Biochemist: The target is dimethylglycine dehydrogenase from Marinococcus halophilus, possibly just one domain of it: MKIAFLLFNQMTSLDFVGFYDSVTRLQTMGYCPDLSWDICALEENVSDDRGIHYHIETVQPPLAAYDMVFVPGGIGTRKLKDDKTFTDWLSTAQAVPIKVSVCTGSLLFGGAGFLHDRQATTNPSALDLLGEYTEKAQAKRIVQDVKSDTIITGGGVAASIDLGLYVCEFLSDRQTALVIADKMDYPYYF

The starting design is a 63-residue minibinder: SRFELMLRLFRKDIRNLEDYSPEDRESIKKAVEEFVEKYKNNPKKKKEVEELDKERKEAMKKV

Backbone model:
Amino acid sequence: MKIAFLLFNQMTSLDFVGFYDSVTRLQTMGYCPDLSWDICALEENVSDDRGIHYHIETVQPPLAAYDMVFVPGGIGTRKLKDDKTFTDWLSTAQAVPIKVSVCTGSLLFGGAGFLHDRQATTNPSALDLLGEYTEKAQAKRIVQDVKSDTIITGGGVAASIDLGLYVCEFLSDRQTALVIADKMDYPYYF
Amino acid sequence: SRFELMLRLFRKDIRNLEDYSPEDRESIKKAVEEFVEKYKNNPKKKKEVEELDKERKEAMKKV
Repeated sequence: MKIAFLLFNQMTSLDFVGFYDSVTRLQTMGYCPDLSWDICALEENVSDDRGIHYHIETVQPPLAAYDMVFVPGGIGTRKLKDDKTFTDWLSTAQAVPIKVSVCTGSLLFGGAGFLHDRQATTNPSALDLLGEYTEKAQAKRIVQDVKSDTIITGGGVAASIDLGLYVCEFLSDRQTALVIADKMDYPYYF
Repeated sequence: SRFELMLRLFRKDIRNLEDYSPEDRESIKKAVEEFVEKYKNNPKKKKEVEELDKERKEAMKKV
């Protein structure tokens, strides 16, 4: 299994690292030893919303070869959801079987055309904006929609860890997710 | 492999069909049928997709 973590300027770093830190433990703790990932962006240098700088080695890859794509949220999504360069790139993930977002990251899936008739959530403050892309927006912390692909969307910033553990359970089993949560000292996944 | 991943994901969906709406169950049915059609002529994968489709049909009868 291969994951693309999609980073962009003005993202919320906790959205990314909360999901990343929990999901990559599937590999480092030996539950999914063949799990691999790339940290991807449109350019080599990405800054979050508060002065963290990421050097990106995997620039603008075609996304179709990945088994999962992940997008964080952040204030940068307000512009990017309507940015043709970003949405064209993200649209190369159309055939990717698992699409995951946290916070306002689901607006980027909306901009890429993935949310027609799909259940999704976002940061509670952005549910009205999500309603522009789908009639099935939900006020829930984690929403899963299953068709030929699976779209999993999480709520606010702290939900990134919940979402990562949810995806650990999805990709492995509940016992694996509980062991990972305990290892992270995270008491809110049960 | 992607084939093995998709088998595992569809089996999870099939085993949890009671948790889905009737509309979502129909979407899962269509997705499994398309997956079976894609591999039905592959000698190494045919048996596994036929078993998946049999499991789906049995689960759909129970909901």

Where does it sit?

Structural biologist: Its first helix lies across the target's M1, D67, P97, I98 and F170, while its second runs past target Q119 and the stretch around V146. Every structure and binding effect here is computed rather than measured.

Biochemist: The opening round makes R2H, D13M and E18P. Binder R2 hydrogen-bonds to the backbone of target A64 and Y66, forms a salt bridge with D67 and rests on P97. Binder D13 grazes target V146, and E18 has no lasting contact. How would you characterise the impact on the bound state?

Structural biologist: It is predicted to be stabilised, so all three carry forward. H2 hydrogen-bonds to target D67 and the Y66 backbone and stays against P97. M13 settles onto target V146 and F170, P18 stays clear, and binder D24 loses its bond to target Q119. Replacing a carboxylate beside nonpolar residues plausibly helps, though no edit is isolated.

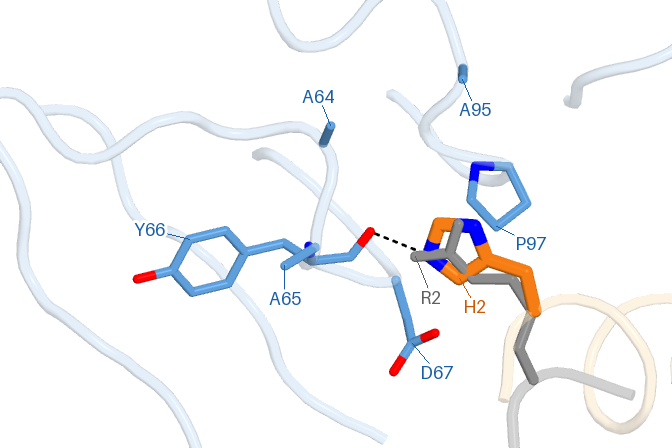
R2H near target Y66, D67 and P97, with the old side chain gray, the new one orange and target residues blue. The close-ups each come from a single predicted structure, whose polar contacts are dashed; the text follows the consensus of the predictions, so the two can differ.

Biochemist: Next come F10W and K12R. Binder F10 brushes target K147, and K12 hydrogen-bonds to the backbone of target E169, F170 and S172. Would these help or hurt the interaction?

Structural biologist: Hurt badly, by prediction, and both are dropped. No reliable pose emerges. Arginine keeps the charge, but its broad, flat tip may not fit where lysine's compact amine does. The larger tryptophan could equally be responsible.

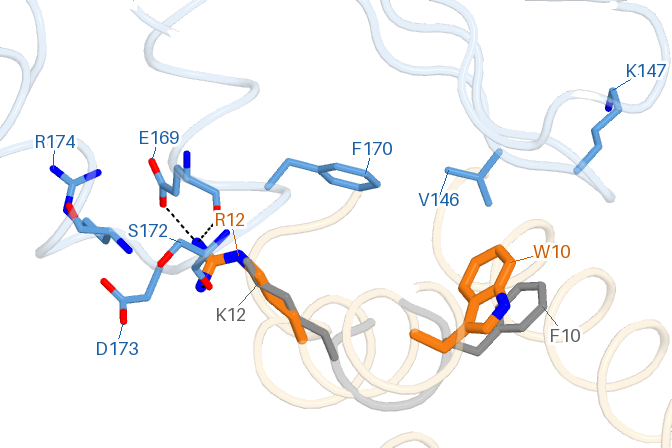
K12R and F10W beside target K147, E169, F170 and S172.

Biochemist: Take L5A, K12P and E34D. Binder L5 lies against target M1 and D67, K12 makes those backbone bonds, and E34 skims target S148. Rate the set: helps, hurts or neutral?

Structural biologist: It hurts in the model and isn't kept. A5 retains both neighbours, D34 has no stable contact, and P12 merely leans on target F170. Binder H2 trades its bond to target D67 for the A64 backbone, and binder L9 gains target T150. Proline cannot donate hydrogen bonds and strains helices, while alanine covers less surface, so either could explain the loss.

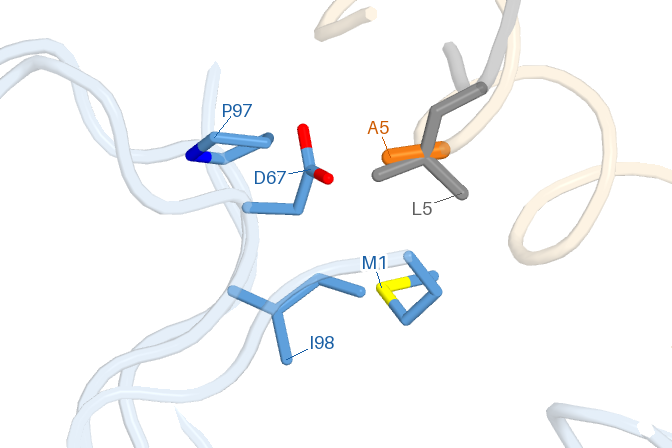
L5A with target M1, D67, P97 and I98.

Biochemist: Now L5E and L9T. Binder L5 touches target M1 and D67, and L9 nestles against target I98 and F170. What happens to the bound state?

Structural biologist: It is computed to be destabilised, so both leucines stay. The binder adopts a different pose, with E5 hydrogen-bonding to target Y31 and T9 against target V179 and D182. Presumably the original site needs that greasy helix face, and a glutamate would also be unwelcome beside target D67.

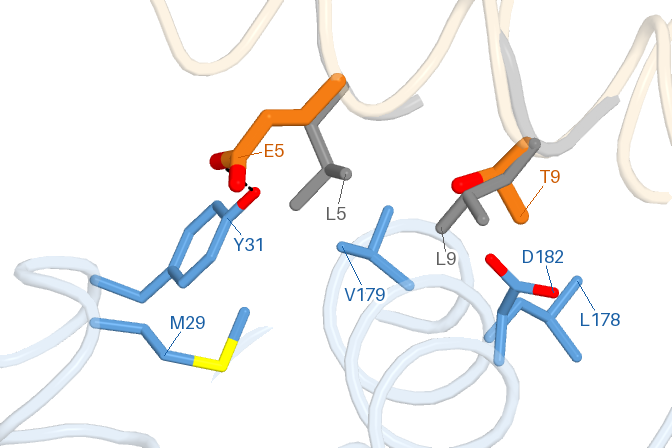
L5E and L9T near target Y31, V179 and D182, with the old binder laid onto the new pose.

Biochemist: R56L changes a residue in the binder's third helix that has no regular contact with the target. Help or hurt?

Structural biologist: Help, the prediction says, and it joins the best design so far. L56 doesn't engage the target either. Elsewhere, binder L5 gains target P97 and binder A31 gains target V146, while H2 loses its bond to target D67. The leucine might subtly alter how the helices sit together, but its contacts offer no explanation.

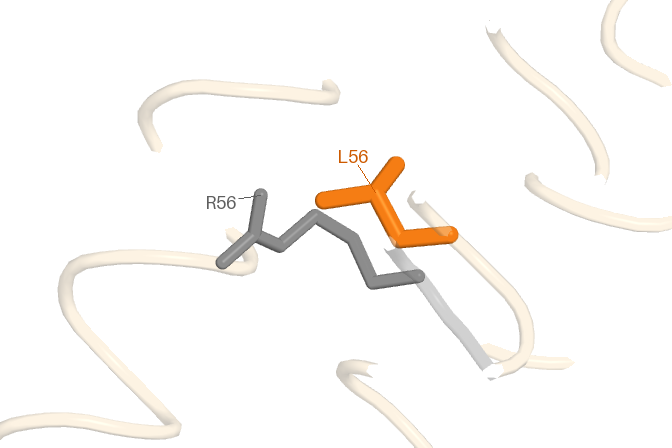
R56L, with no target residue close enough to draw.

Biochemist: How do you rate M6F with D24R? Binder M6 rests on target P97, and D24 now only just reaches target Q119.

Structural biologist: The pair is predicted to hurt greatly and is set aside. The model cannot place the binder with confidence. A rigid ring may be too wide for the space beside target P97, although the charge reversal at binder position 24 cannot be excluded.

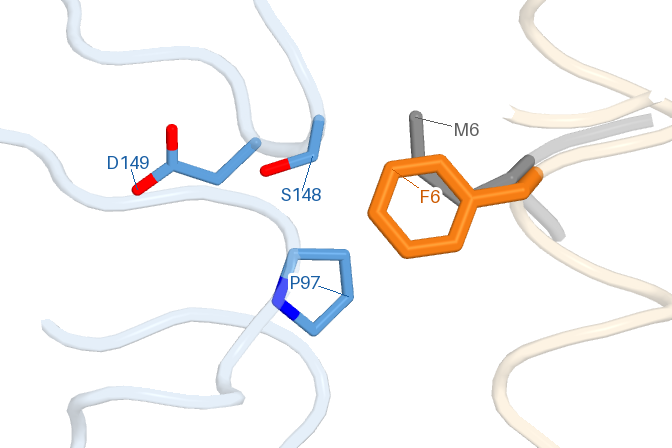
M6F beside target P97, S148 and D149.

Biochemist: K47A is in the binder's third helix, where the lysine has no persistent target contact. How would you describe its effect on the bound state?

Structural biologist: It is essentially unaltered in the prediction, so we keep the lysine. Alanine makes no lasting contact either, which suggests this side chain matters little to the interface.

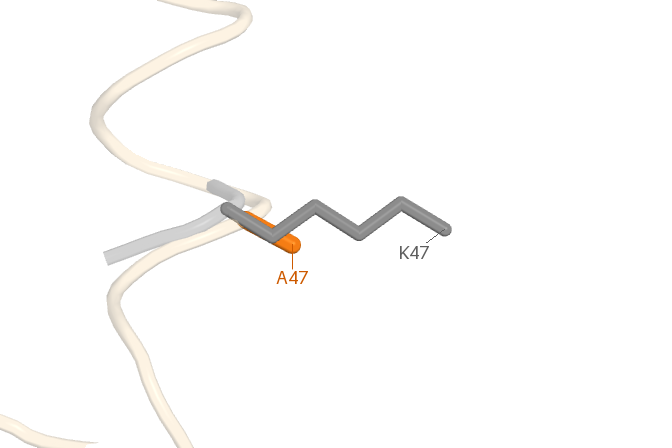
K47A, with no target residue near enough to show.

Biochemist: Consider M6A, F10Y and K12T. Binder M6 sits on target P97, F10 grazes target V146 and K147, and K12 bonds to the backbone of target E169, F170 and S172. Do they help or hurt?

Structural biologist: They are expected to hurt severely, and none survives. There is no trustworthy pose. Alanine probably covers too little of target P97, and threonine is likely too short to replace lysine's bonds. The added hydroxyl on the ring can't be judged separately.

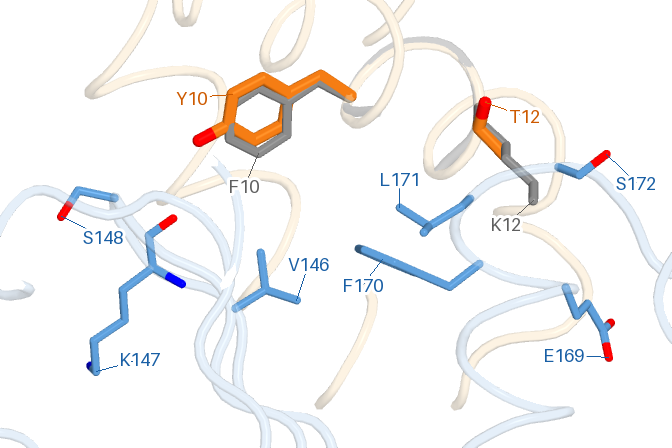
K12T and F10Y near target V146, K147, E169, F170 and S172, with the variant laid onto the earlier design's pose.

Biochemist: Rate H2Q with R8E. Binder H2 bonds to the target's Y66 backbone and touches P97, and R8 bonds to the backbone of target L171.

Structural biologist: The modelled interaction suffers, so neither is retained. Q2 keeps histidine's contacts and adds a bond to the target's A64 backbone, but E8 loses hold of the target. That makes R8E the likelier cause, since glutamate cannot donate a hydrogen bond to a backbone carbonyl.

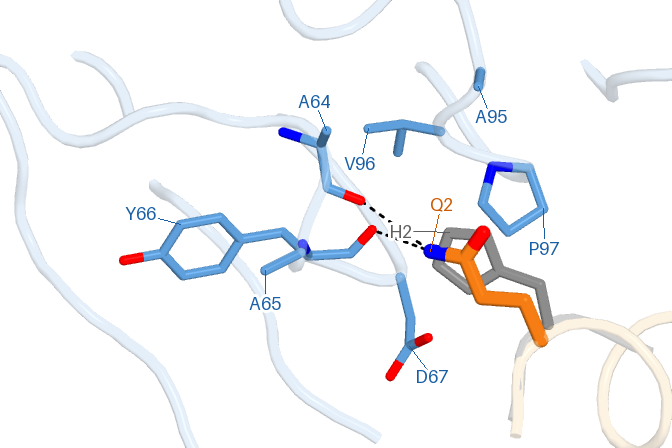
H2Q among target A64, Y66, D67 and P97.

Biochemist: Then H2V, L9I and K12L. Binder H2 contacts target Y66 and P97, L9 lies on target I98 and F170, and K12 bonds to the backbone around target F170. How does the bound state respond?

Structural biologist: It is strongly destabilised in the calculation, and all three are discarded. No convincing pose remains. Valine and leucine side chains cannot hydrogen-bond, so the binder probably loses two polar anchors at once. Isoleucine's different branching may contribute too.

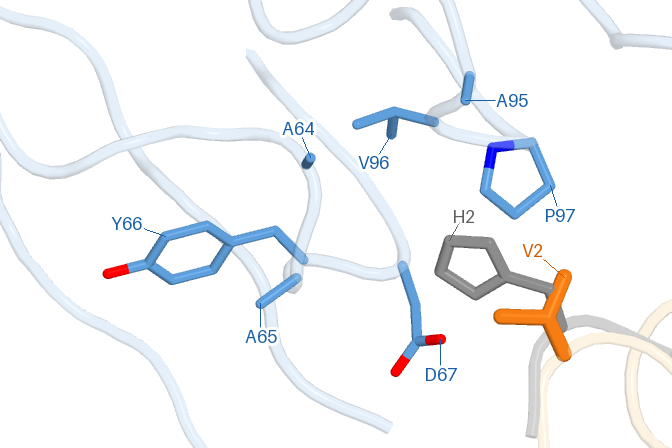
H2V near target Y66, D67 and P97, with the variant laid onto the earlier design's pose.

Biochemist: Would R8Y and A31E help or hurt? Binder R8 bonds to the target's L171 backbone, and A31, in the second helix, sits against target V146 and K147.

Structural biologist: Hurt a great deal, by prediction, so the best design so far stands. The binder's placement becomes uncertain. Glutamate may crowd a spot that suits a methyl group and bury charge against target V146, but this round alone can't separate it from the tyrosine.

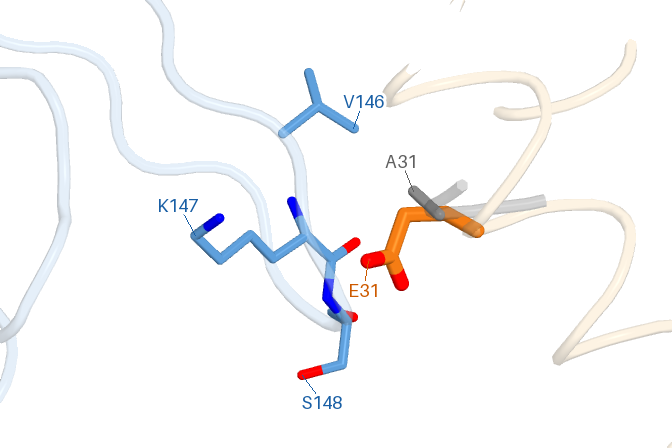
A31E next to target V146, K147 and S148.

Biochemist: What is your rating for M6K and I14V? Binder M6 lies on target P97, and I14 makes no consistent target contact.

Structural biologist: They help in the model, and both carry forward. K6 still covers target P97 and adds a hydrogen bond to the S148 backbone, while V14 stays off the target. A long, flexible chain seems to fit here, consistent with the setbacks involving phenylalanine and alanine, and lysine adds a donor at its tip. The valine may still share the credit.

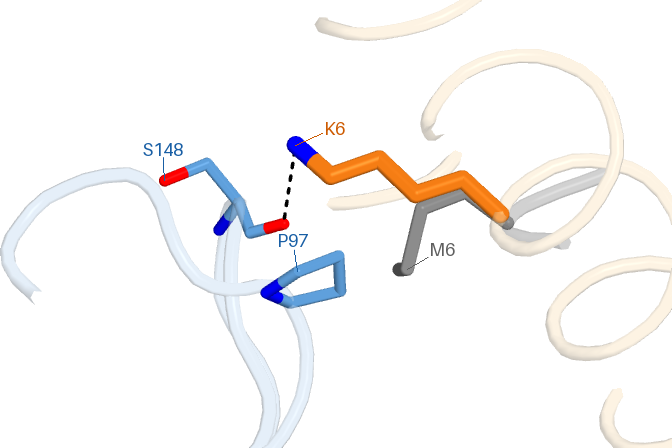
M6K with target P97 and S148.

Biochemist: Now Y20E, E23F and I28E. Binder Y20, in a loop, brushes target Q144, E23 skims target Q119, and I28 presses on target V146. What is the impact on the bound state?

Structural biologist: A large predicted destabilisation, so none is kept. The model finds no dependable pose. I28E puts charge where a hydrophobic side chain met target V146, which is a plausible cause, but any of the three could also disturb the binder's own fold.

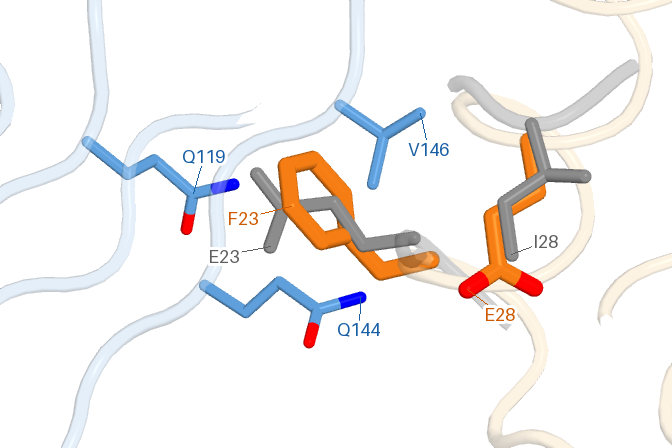
I28E and E23F near target Q119, Q144 and V146.

Biochemist: R8Y returns, paired with S27M. Binder R8 bonds to the backbone of target L171, and S27 hardly reaches target V146. Help or hurt?

Structural biologist: Help, as computed, and both enter the best design so far. Y8 preserves the bond to target L171. M27 spreads over target D145 and V146, while binder I28 gives up its contact with V146. Methionine's longer nonpolar reach may account for the gain. Since tyrosine is tolerated here, A31E looks the likelier problem in the earlier pairing, although the background has changed.

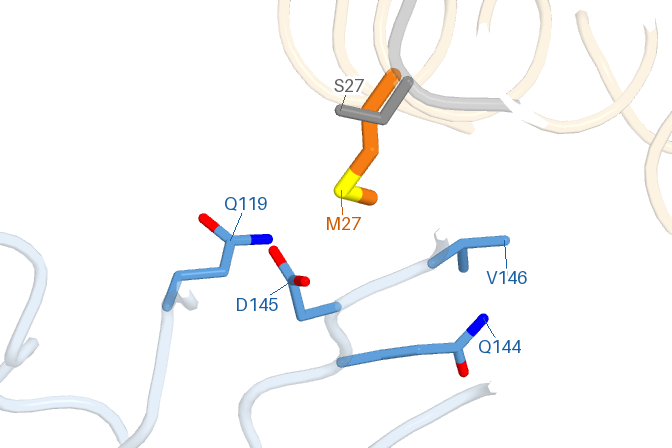
S27M beside target Q144, D145 and V146.

Biochemist: Rate L5H on its own. Binder L5 is tucked against target M1, D67 and P97.

Structural biologist: It is predicted to hurt heavily, so leucine stays. No credible pose is found, and this time a single edit is responsible. A flat, polar ring presumably can't fill the space as leucine does. Together with the alanine and glutamate rounds, that suggests a need for aliphatic bulk.

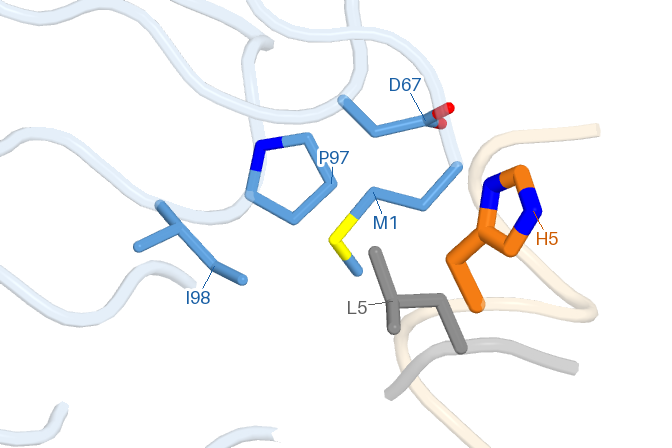
L5H among target M1, D67, P97 and I98.

Biochemist: Which design comes out best overall?

Structural biologist: The one carrying R2H, M6K, R8Y, D13M, I14V, E18P, S27M and R56L: SHFELKLYLFRKMVRNLPDYSPEDREMIKKAVEEFVEKYKNNPKKKKEVEELDKELKEAMKKV

It is predicted to be far better than the start, with a confidently modelled interface.

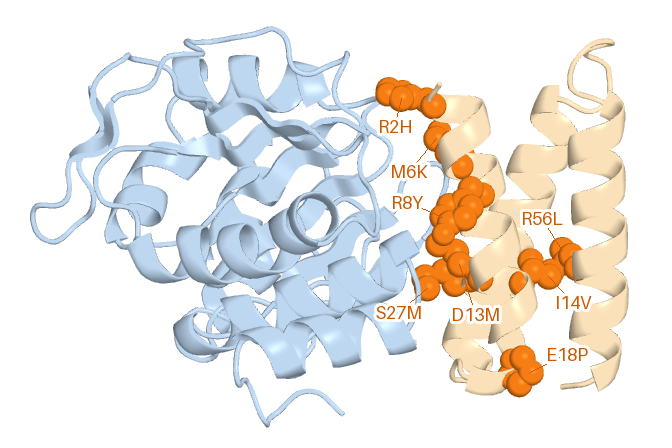
The whole final complex, with the target pale blue, the binder pale orange and side chains that differ from the start as orange spheres.

Biochemist: So what does this target want from a binder?

Structural biologist: The predictions favor a nonpolar core on the first helix: L5 against target M1, D67 and P97, L9 against target I98 and F170, and M13 against target V146 and F170. The second helix extends that cover over target V146 with M27 and a small A31, while D24 bonds to target Q119.

Around the core, they favor side chains that hydrogen-bond to the target's backbone: binder H2 to Y66, K6 to S148, Y8 to L171, and K12 to E169 and S172. Every round replacing K12 fares worse, though it never changes alone.

They disfavor a polar ring at binder position 5 most clearly. On the weaker evidence of combined edits, they also argue against shrinking L5, making L9 polar, putting a ring or a very short side chain at binder position 6, and placing glutamate at binder positions 5, 8, 28 or 31.